Student: The target is a PAS domain-containing protein from Microbacteriaceae: METTTVNSAELGRIFNALPESYVVVDPAGVIVAATDSFLAATGATRERVLGIDITVAFPDNPDDPDANGTTVLRNAINGVVSSGEDAEIPPQRYDMEQPDGSFDTRYWKPTFLPVFAADGSVEFVLHGAVDVTAQVVADQE

The starting nanobody is: QVQLQESGGGLVQPGGSLRLSCAASGSGFSRYAFGWYRQPPGKQREWVATIDYKDQTNYADSVKGRFAISRDNAKNTVYLQMNDLKPEDTAVYYCNAYSRNGQSWGQGTQVTVSS

Tutor: Every structure and binding effect we discuss is computed, and none is measured.

Student: Numbering each chain sequentially, what does N58Y in the binder's CDR2 do?

Tutor: It is predicted to diminish binding. Asn58 hydrogen-bonds to target Asp53 and the Ala28 backbone, and rests against Arg74. The variant has no reliable pose, so we can only infer that tyrosine is too bulky to replace those short polar links. The start remains the parent sequence.

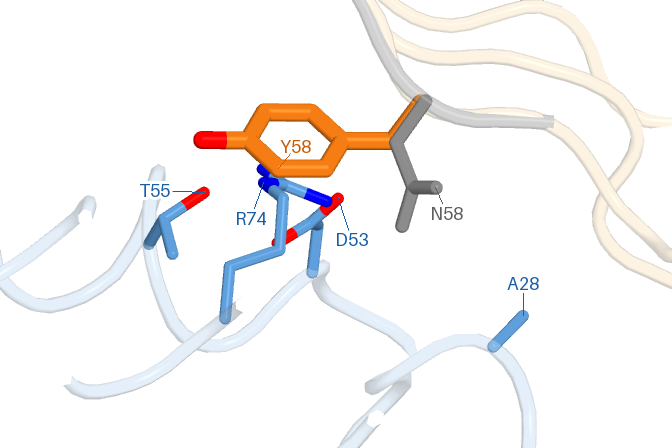
N58Y overlaid on the earlier pose near target Ala28, Asp53 and Arg74, with the old side chain gray, the new one orange and target residues blue. Here and below, any dashes link polar atoms that lie close in one sampled model; some don't hold up in repeat predictions, and the text doesn't count them.

Student: What about N101S in CDR3?

Tutor: Predicted binding is essentially unchanged, so Asn101 stays. Both side chains only graze target Arg48, and serine also brushes Pro99. Binder Gln56 gains a hydrogen bond to target Thr71, without evident benefit.

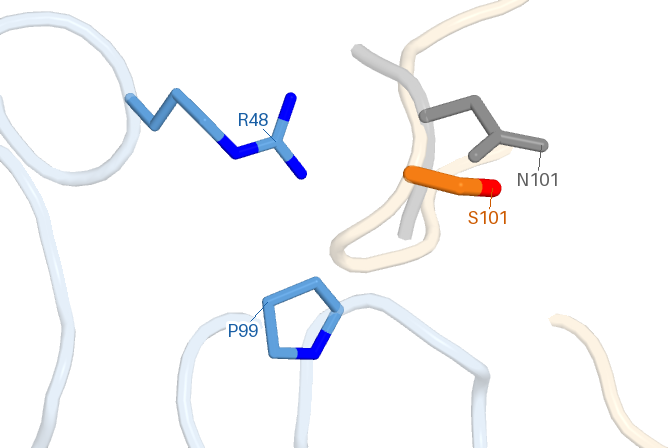
N101S beside target Arg48 and Pro99.

Student: And N96Y, at the base of CDR3?

Tutor: The predicted effect is negative. Asn96 has no lasting contact with the target, and the variant cannot be placed with confidence, so contacts don't explain this result. Asparagine is retained.

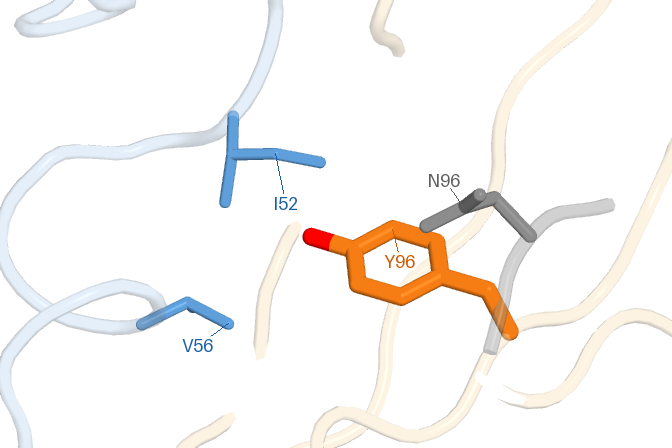
N96Y with target Ile52 and Val56.

Student: Suppose one step combines D52N and N58D in CDR2 with Y98F and R100Q in CDR3?

Tutor: The set is predicted to diminish binding and is dropped. In the parent sequence, Asp52 skims target Thr55 and Val56, Tyr98 hydrogen-bonds to target Arg48, and Arg100 lies against target Glu97. No dependable pose emerges afterward. Removing the tyrosine hydroxyl or placing Asp58 near the target's acidic Asp53 could hurt, but neither change is isolated.

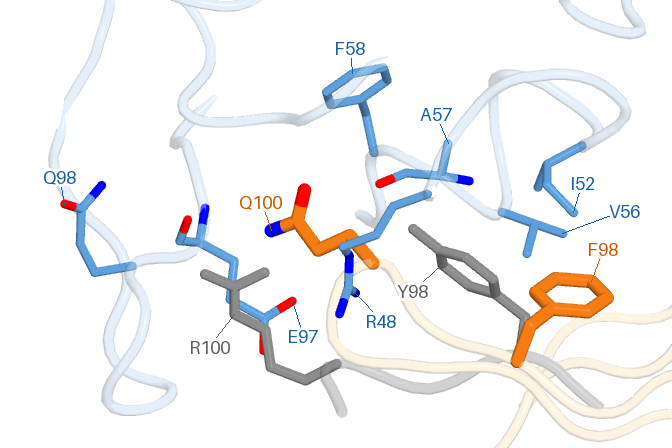
R100Q and Y98F overlaid on the earlier pose, near target Arg48, Ile52, Val56 and Glu97.

Student: How does N101T in CDR3 fare?

Tutor: It is predicted to boost binding and enters the parent sequence. Asparagine's glancing touch on target Arg48 gives way to no steady contact, which leaves the gain unexplained. Since serine is neutral here, threonine's branched side chain may help shape the loop.

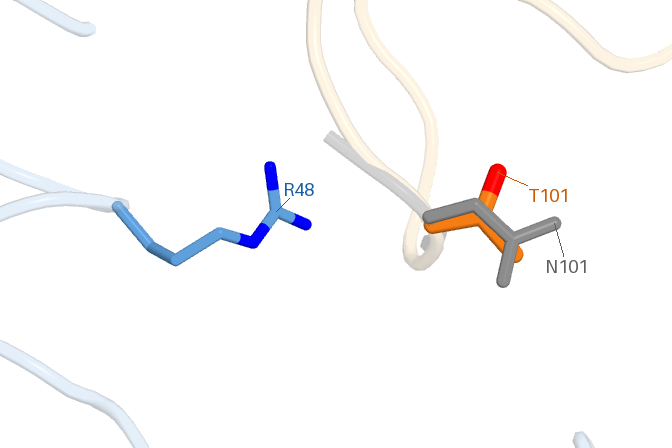
N101T near target Arg48.

Student: What happens with D52H in CDR2?

Tutor: Its predicted effect is negative, so Asp52 stays. Aspartate has no steady partner here, whereas histidine presses against target Val56 and Pro59. Other contacts also appear, but binder Ala33 loses target Val56, binder Trp47 loses target Ala28, and binder Tyr53 loses its bond to the target's Asp60 backbone. The ring may be displacing useful neighbours.

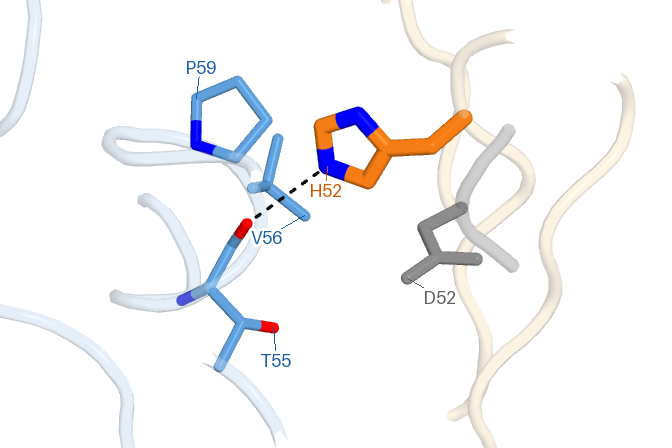
D52H with target Thr55, Val56 and Pro59.

Student: And the CDR3 substitution R100Q alone?

Tutor: It is predicted to diminish binding sharply and is not kept. Arg100 lies against target Glu97 and Gly101 and hydrogen-bonds to the Pro99 backbone. Glutamine yields no trustworthy pose. In this version of the loop, arginine's reach and positive charge may matter beside the glutamate.

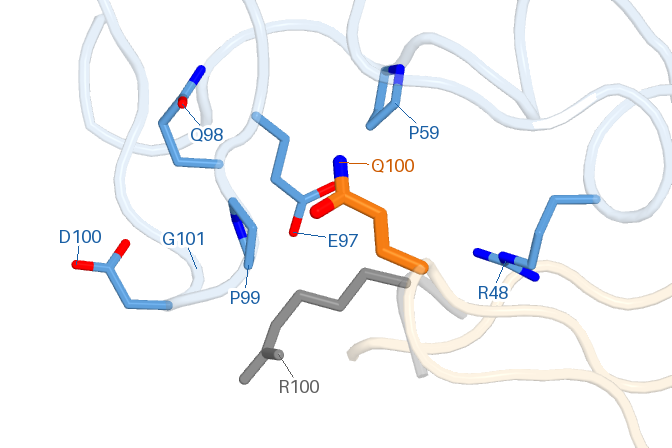
R100Q overlaid on the earlier pose, near target Glu97, Pro99 and Gly101.

Student: What if Y98H, R100Q, G102D and Q103S change CDR3 together?

Tutor: The predicted effect is positive, and all four join the parent sequence. His98 hydrogen-bonds to target Arg48 and keeps tyrosine's packing against Arg48, Ile52 and Val56, though not Ala57. Gln100 nestles against target Phe58, Pro59, Met96 and Glu97, bonding to the backbones of Pro59, Asp95 and Glu97. Asp102 grazes target Arg48, while Ser103 settles against it. Binder Arg31 also gains a salt bridge to target Asp63.

An amide both donates and accepts hydrogen bonds, which suits exposed backbone. Glutamine's fit apparently depends on its neighbours, but no single substitution can take the credit.

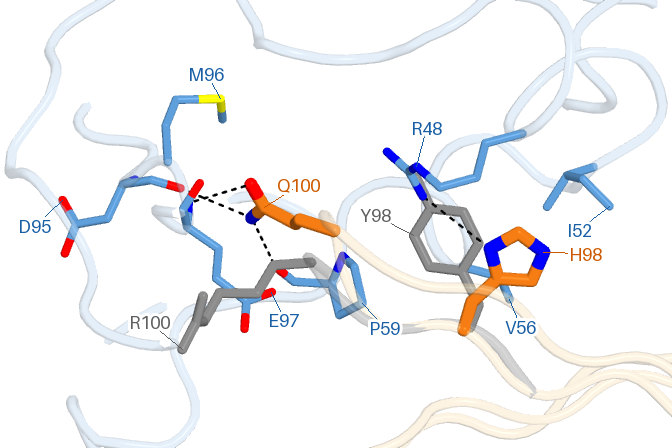
R100Q and Y98H, with the old binder overlaid on the new pose, near target Arg48, Pro59, Asp95 and Glu97.

Student: What does Y53F do in CDR2?

Tutor: It is predicted to boost binding and is carried forward. The ring loses a hydrogen bond to the target's Asn61 backbone but still meets Asp60 and Pro62, and adds Pro59. A nonpolar ring plausibly suits these prolines better.

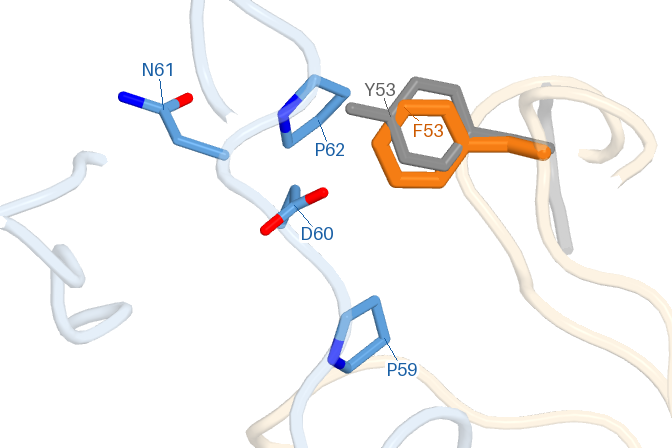
Y53F beside target Pro59, Asp60, Asn61 and Pro62.

Student: And A33S in CDR1?

Tutor: The predicted effect is neutral, and Ala33 stays. Either small side chain sits against target Val56, and the hydroxyl finds no new partner.

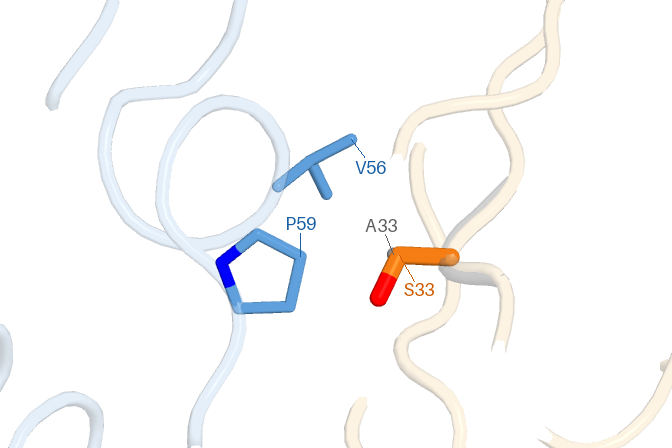
A33S near target Val56 and Pro59.

Student: How about D52I, F53Y and K54G in CDR2, plus S99D in CDR3?

Tutor: This step has a strongly negative predicted effect and is discarded. Lys54 normally forms a salt bridge with target Asp60 and bonds to the Ala67 backbone, using a side chain that glycine lacks. Asp99 might also be repelled by target Glu97. Asp52 has little contact to lose, and F53Y undoes an earlier gain. With no credible pose, the blame cannot be divided.

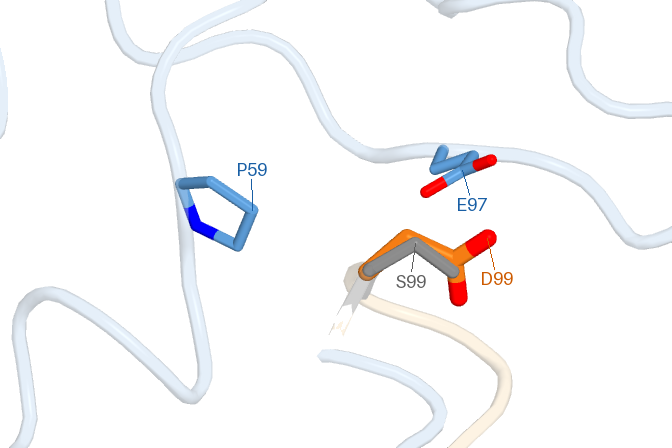
S99D with target Pro59 and Glu97.

Student: What about S99T at that CDR3 position?

Tutor: Threonine is predicted to boost binding and joins the parent sequence. Both residues bond to target Arg48 through their own backbone, so the contacts offer no explanation. The extra methyl group may steady the loop.

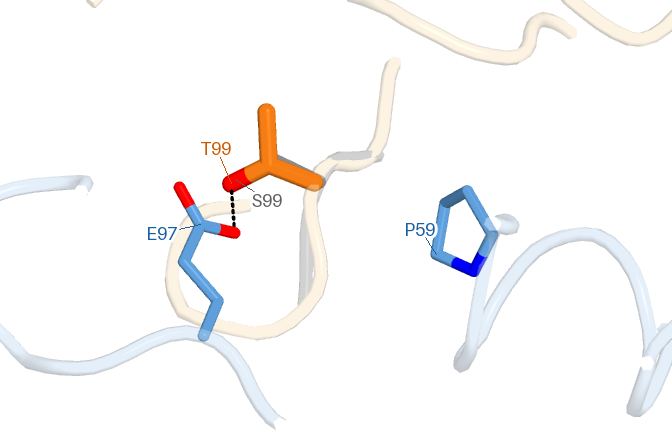
S99T with target Pro59 and Glu97.

Student: What follows from F53S in CDR2 with H98Y, Q100R and T101N in CDR3?

Tutor: Together they are predicted to diminish binding greatly, so the parent sequence stands. Ser53 loses the ring's contacts with target Asp60 and Pro62. Arg100 keeps target Glu97 but bonds to the backbones of Thr42 and Gly43 instead of Pro59 and Asp95. Tyr98 and Asn101 both bond to target Arg48, while binder Arg31 loses its salt bridge. Several of these changes could contribute.

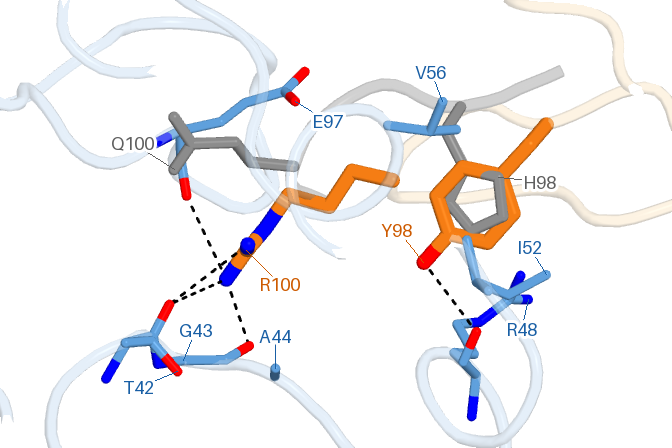
Q100R and H98Y near target Thr42, Gly43, Arg48 and Glu97.

Student: How does G28T in CDR1 compare?

Tutor: Predicted binding stays about level, and Gly28 is retained. Neither residue holds on to the target. Elsewhere, binder Asn58 meets target Arg74 and the binder's Thr101 backbone bonds to target Glu97, to no clear advantage.

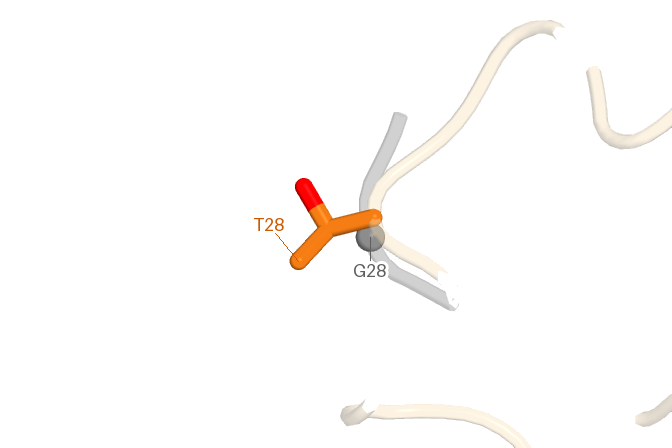
G28T, with no target residue close enough to draw.

Student: And R31Q, also in CDR1?

Tutor: The predicted effect is negative, so arginine stays. Arg31 leans on target Pro62 and pairs with Asp63, whereas neutral glutamine merely brushes Pro62. Binder Ala33 also loses target Pro59. The missing charge pair is a likely cause.

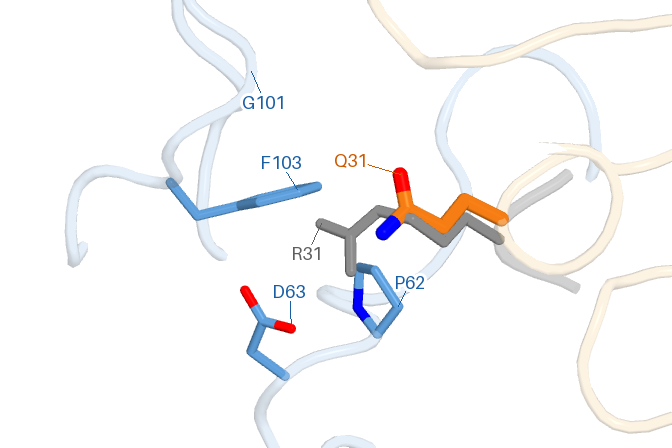
R31Q near target Pro62 and Asp63.

Student: What does Q100L do in CDR3?

Tutor: It is predicted to diminish binding severely and is rejected. Leucine still packs against target Phe58, Met96 and Glu97, but cannot make glutamine's side-chain bonds to the backbones of Pro59, Asp95 and Glu97. The bond to target Arg48 also disappears, as does packing by binder Ala33, Thr101 and Ser103. Filling this site seems insufficient without satisfying its polar groups.

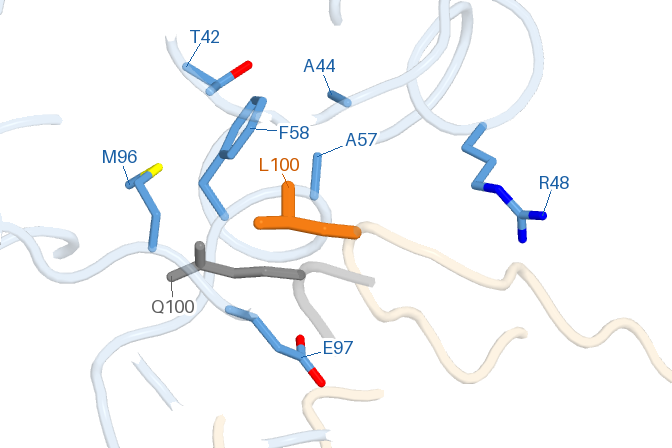
Q100L among target Arg48, Phe58, Met96 and Glu97.

Student: Which design comes out best overall?

Tutor: The one carrying Y53F, Y98H, S99T, R100Q, N101T, G102D and Q103S. It is predicted to bind far better than the start, with a confidently modelled interface: QVQLQESGGGLVQPGGSLRLSCAASGSGFSRYAFGWYRQPPGKQREWVATIDFKDQTNYADSVKGRFAISRDNAKNTVYLQMNDLKPEDTAVYYCNAHTQTDSSWGQGTQVTVSS

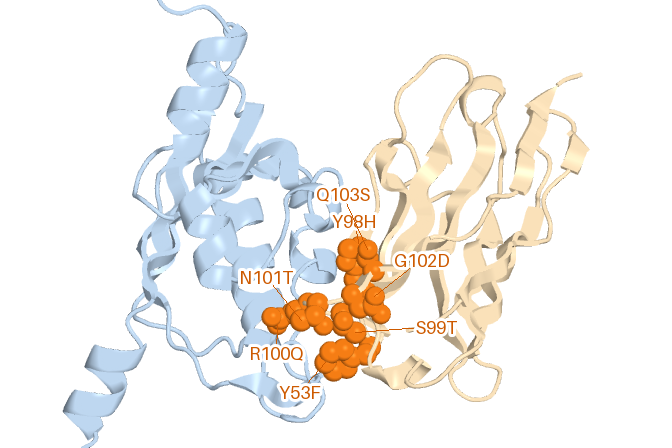
The whole final complex, with the target pale blue, the binder pale orange and side chains that differ from the start as orange spheres.

Student: So what does this target want from a binder?

Tutor: The predictions favor a CDR3 that hydrogen-bonds to the target's backbone through Gln100, in the company of His98, Asp102 and Ser103 near target Arg48. They prefer threonine at binder positions 99 and 101, for less clear reasons. Along the target's Pro59 to Asp63 loop, they favor a nonpolar ring at binder position 53 and positive charge at 31 and probably 54. The binder's Ala33, Tyr37, Trp47, Thr50 and Trp105 cover a largely nonpolar patch including target Val30, Ile52 and Val56, although only position 33 is varied.

They argue against the rings tried at binder positions 52, 58 and 96, against glutamine at 31, and against leucine at 100. Even glutamine at 100 is favored only when the surrounding loop changes with it.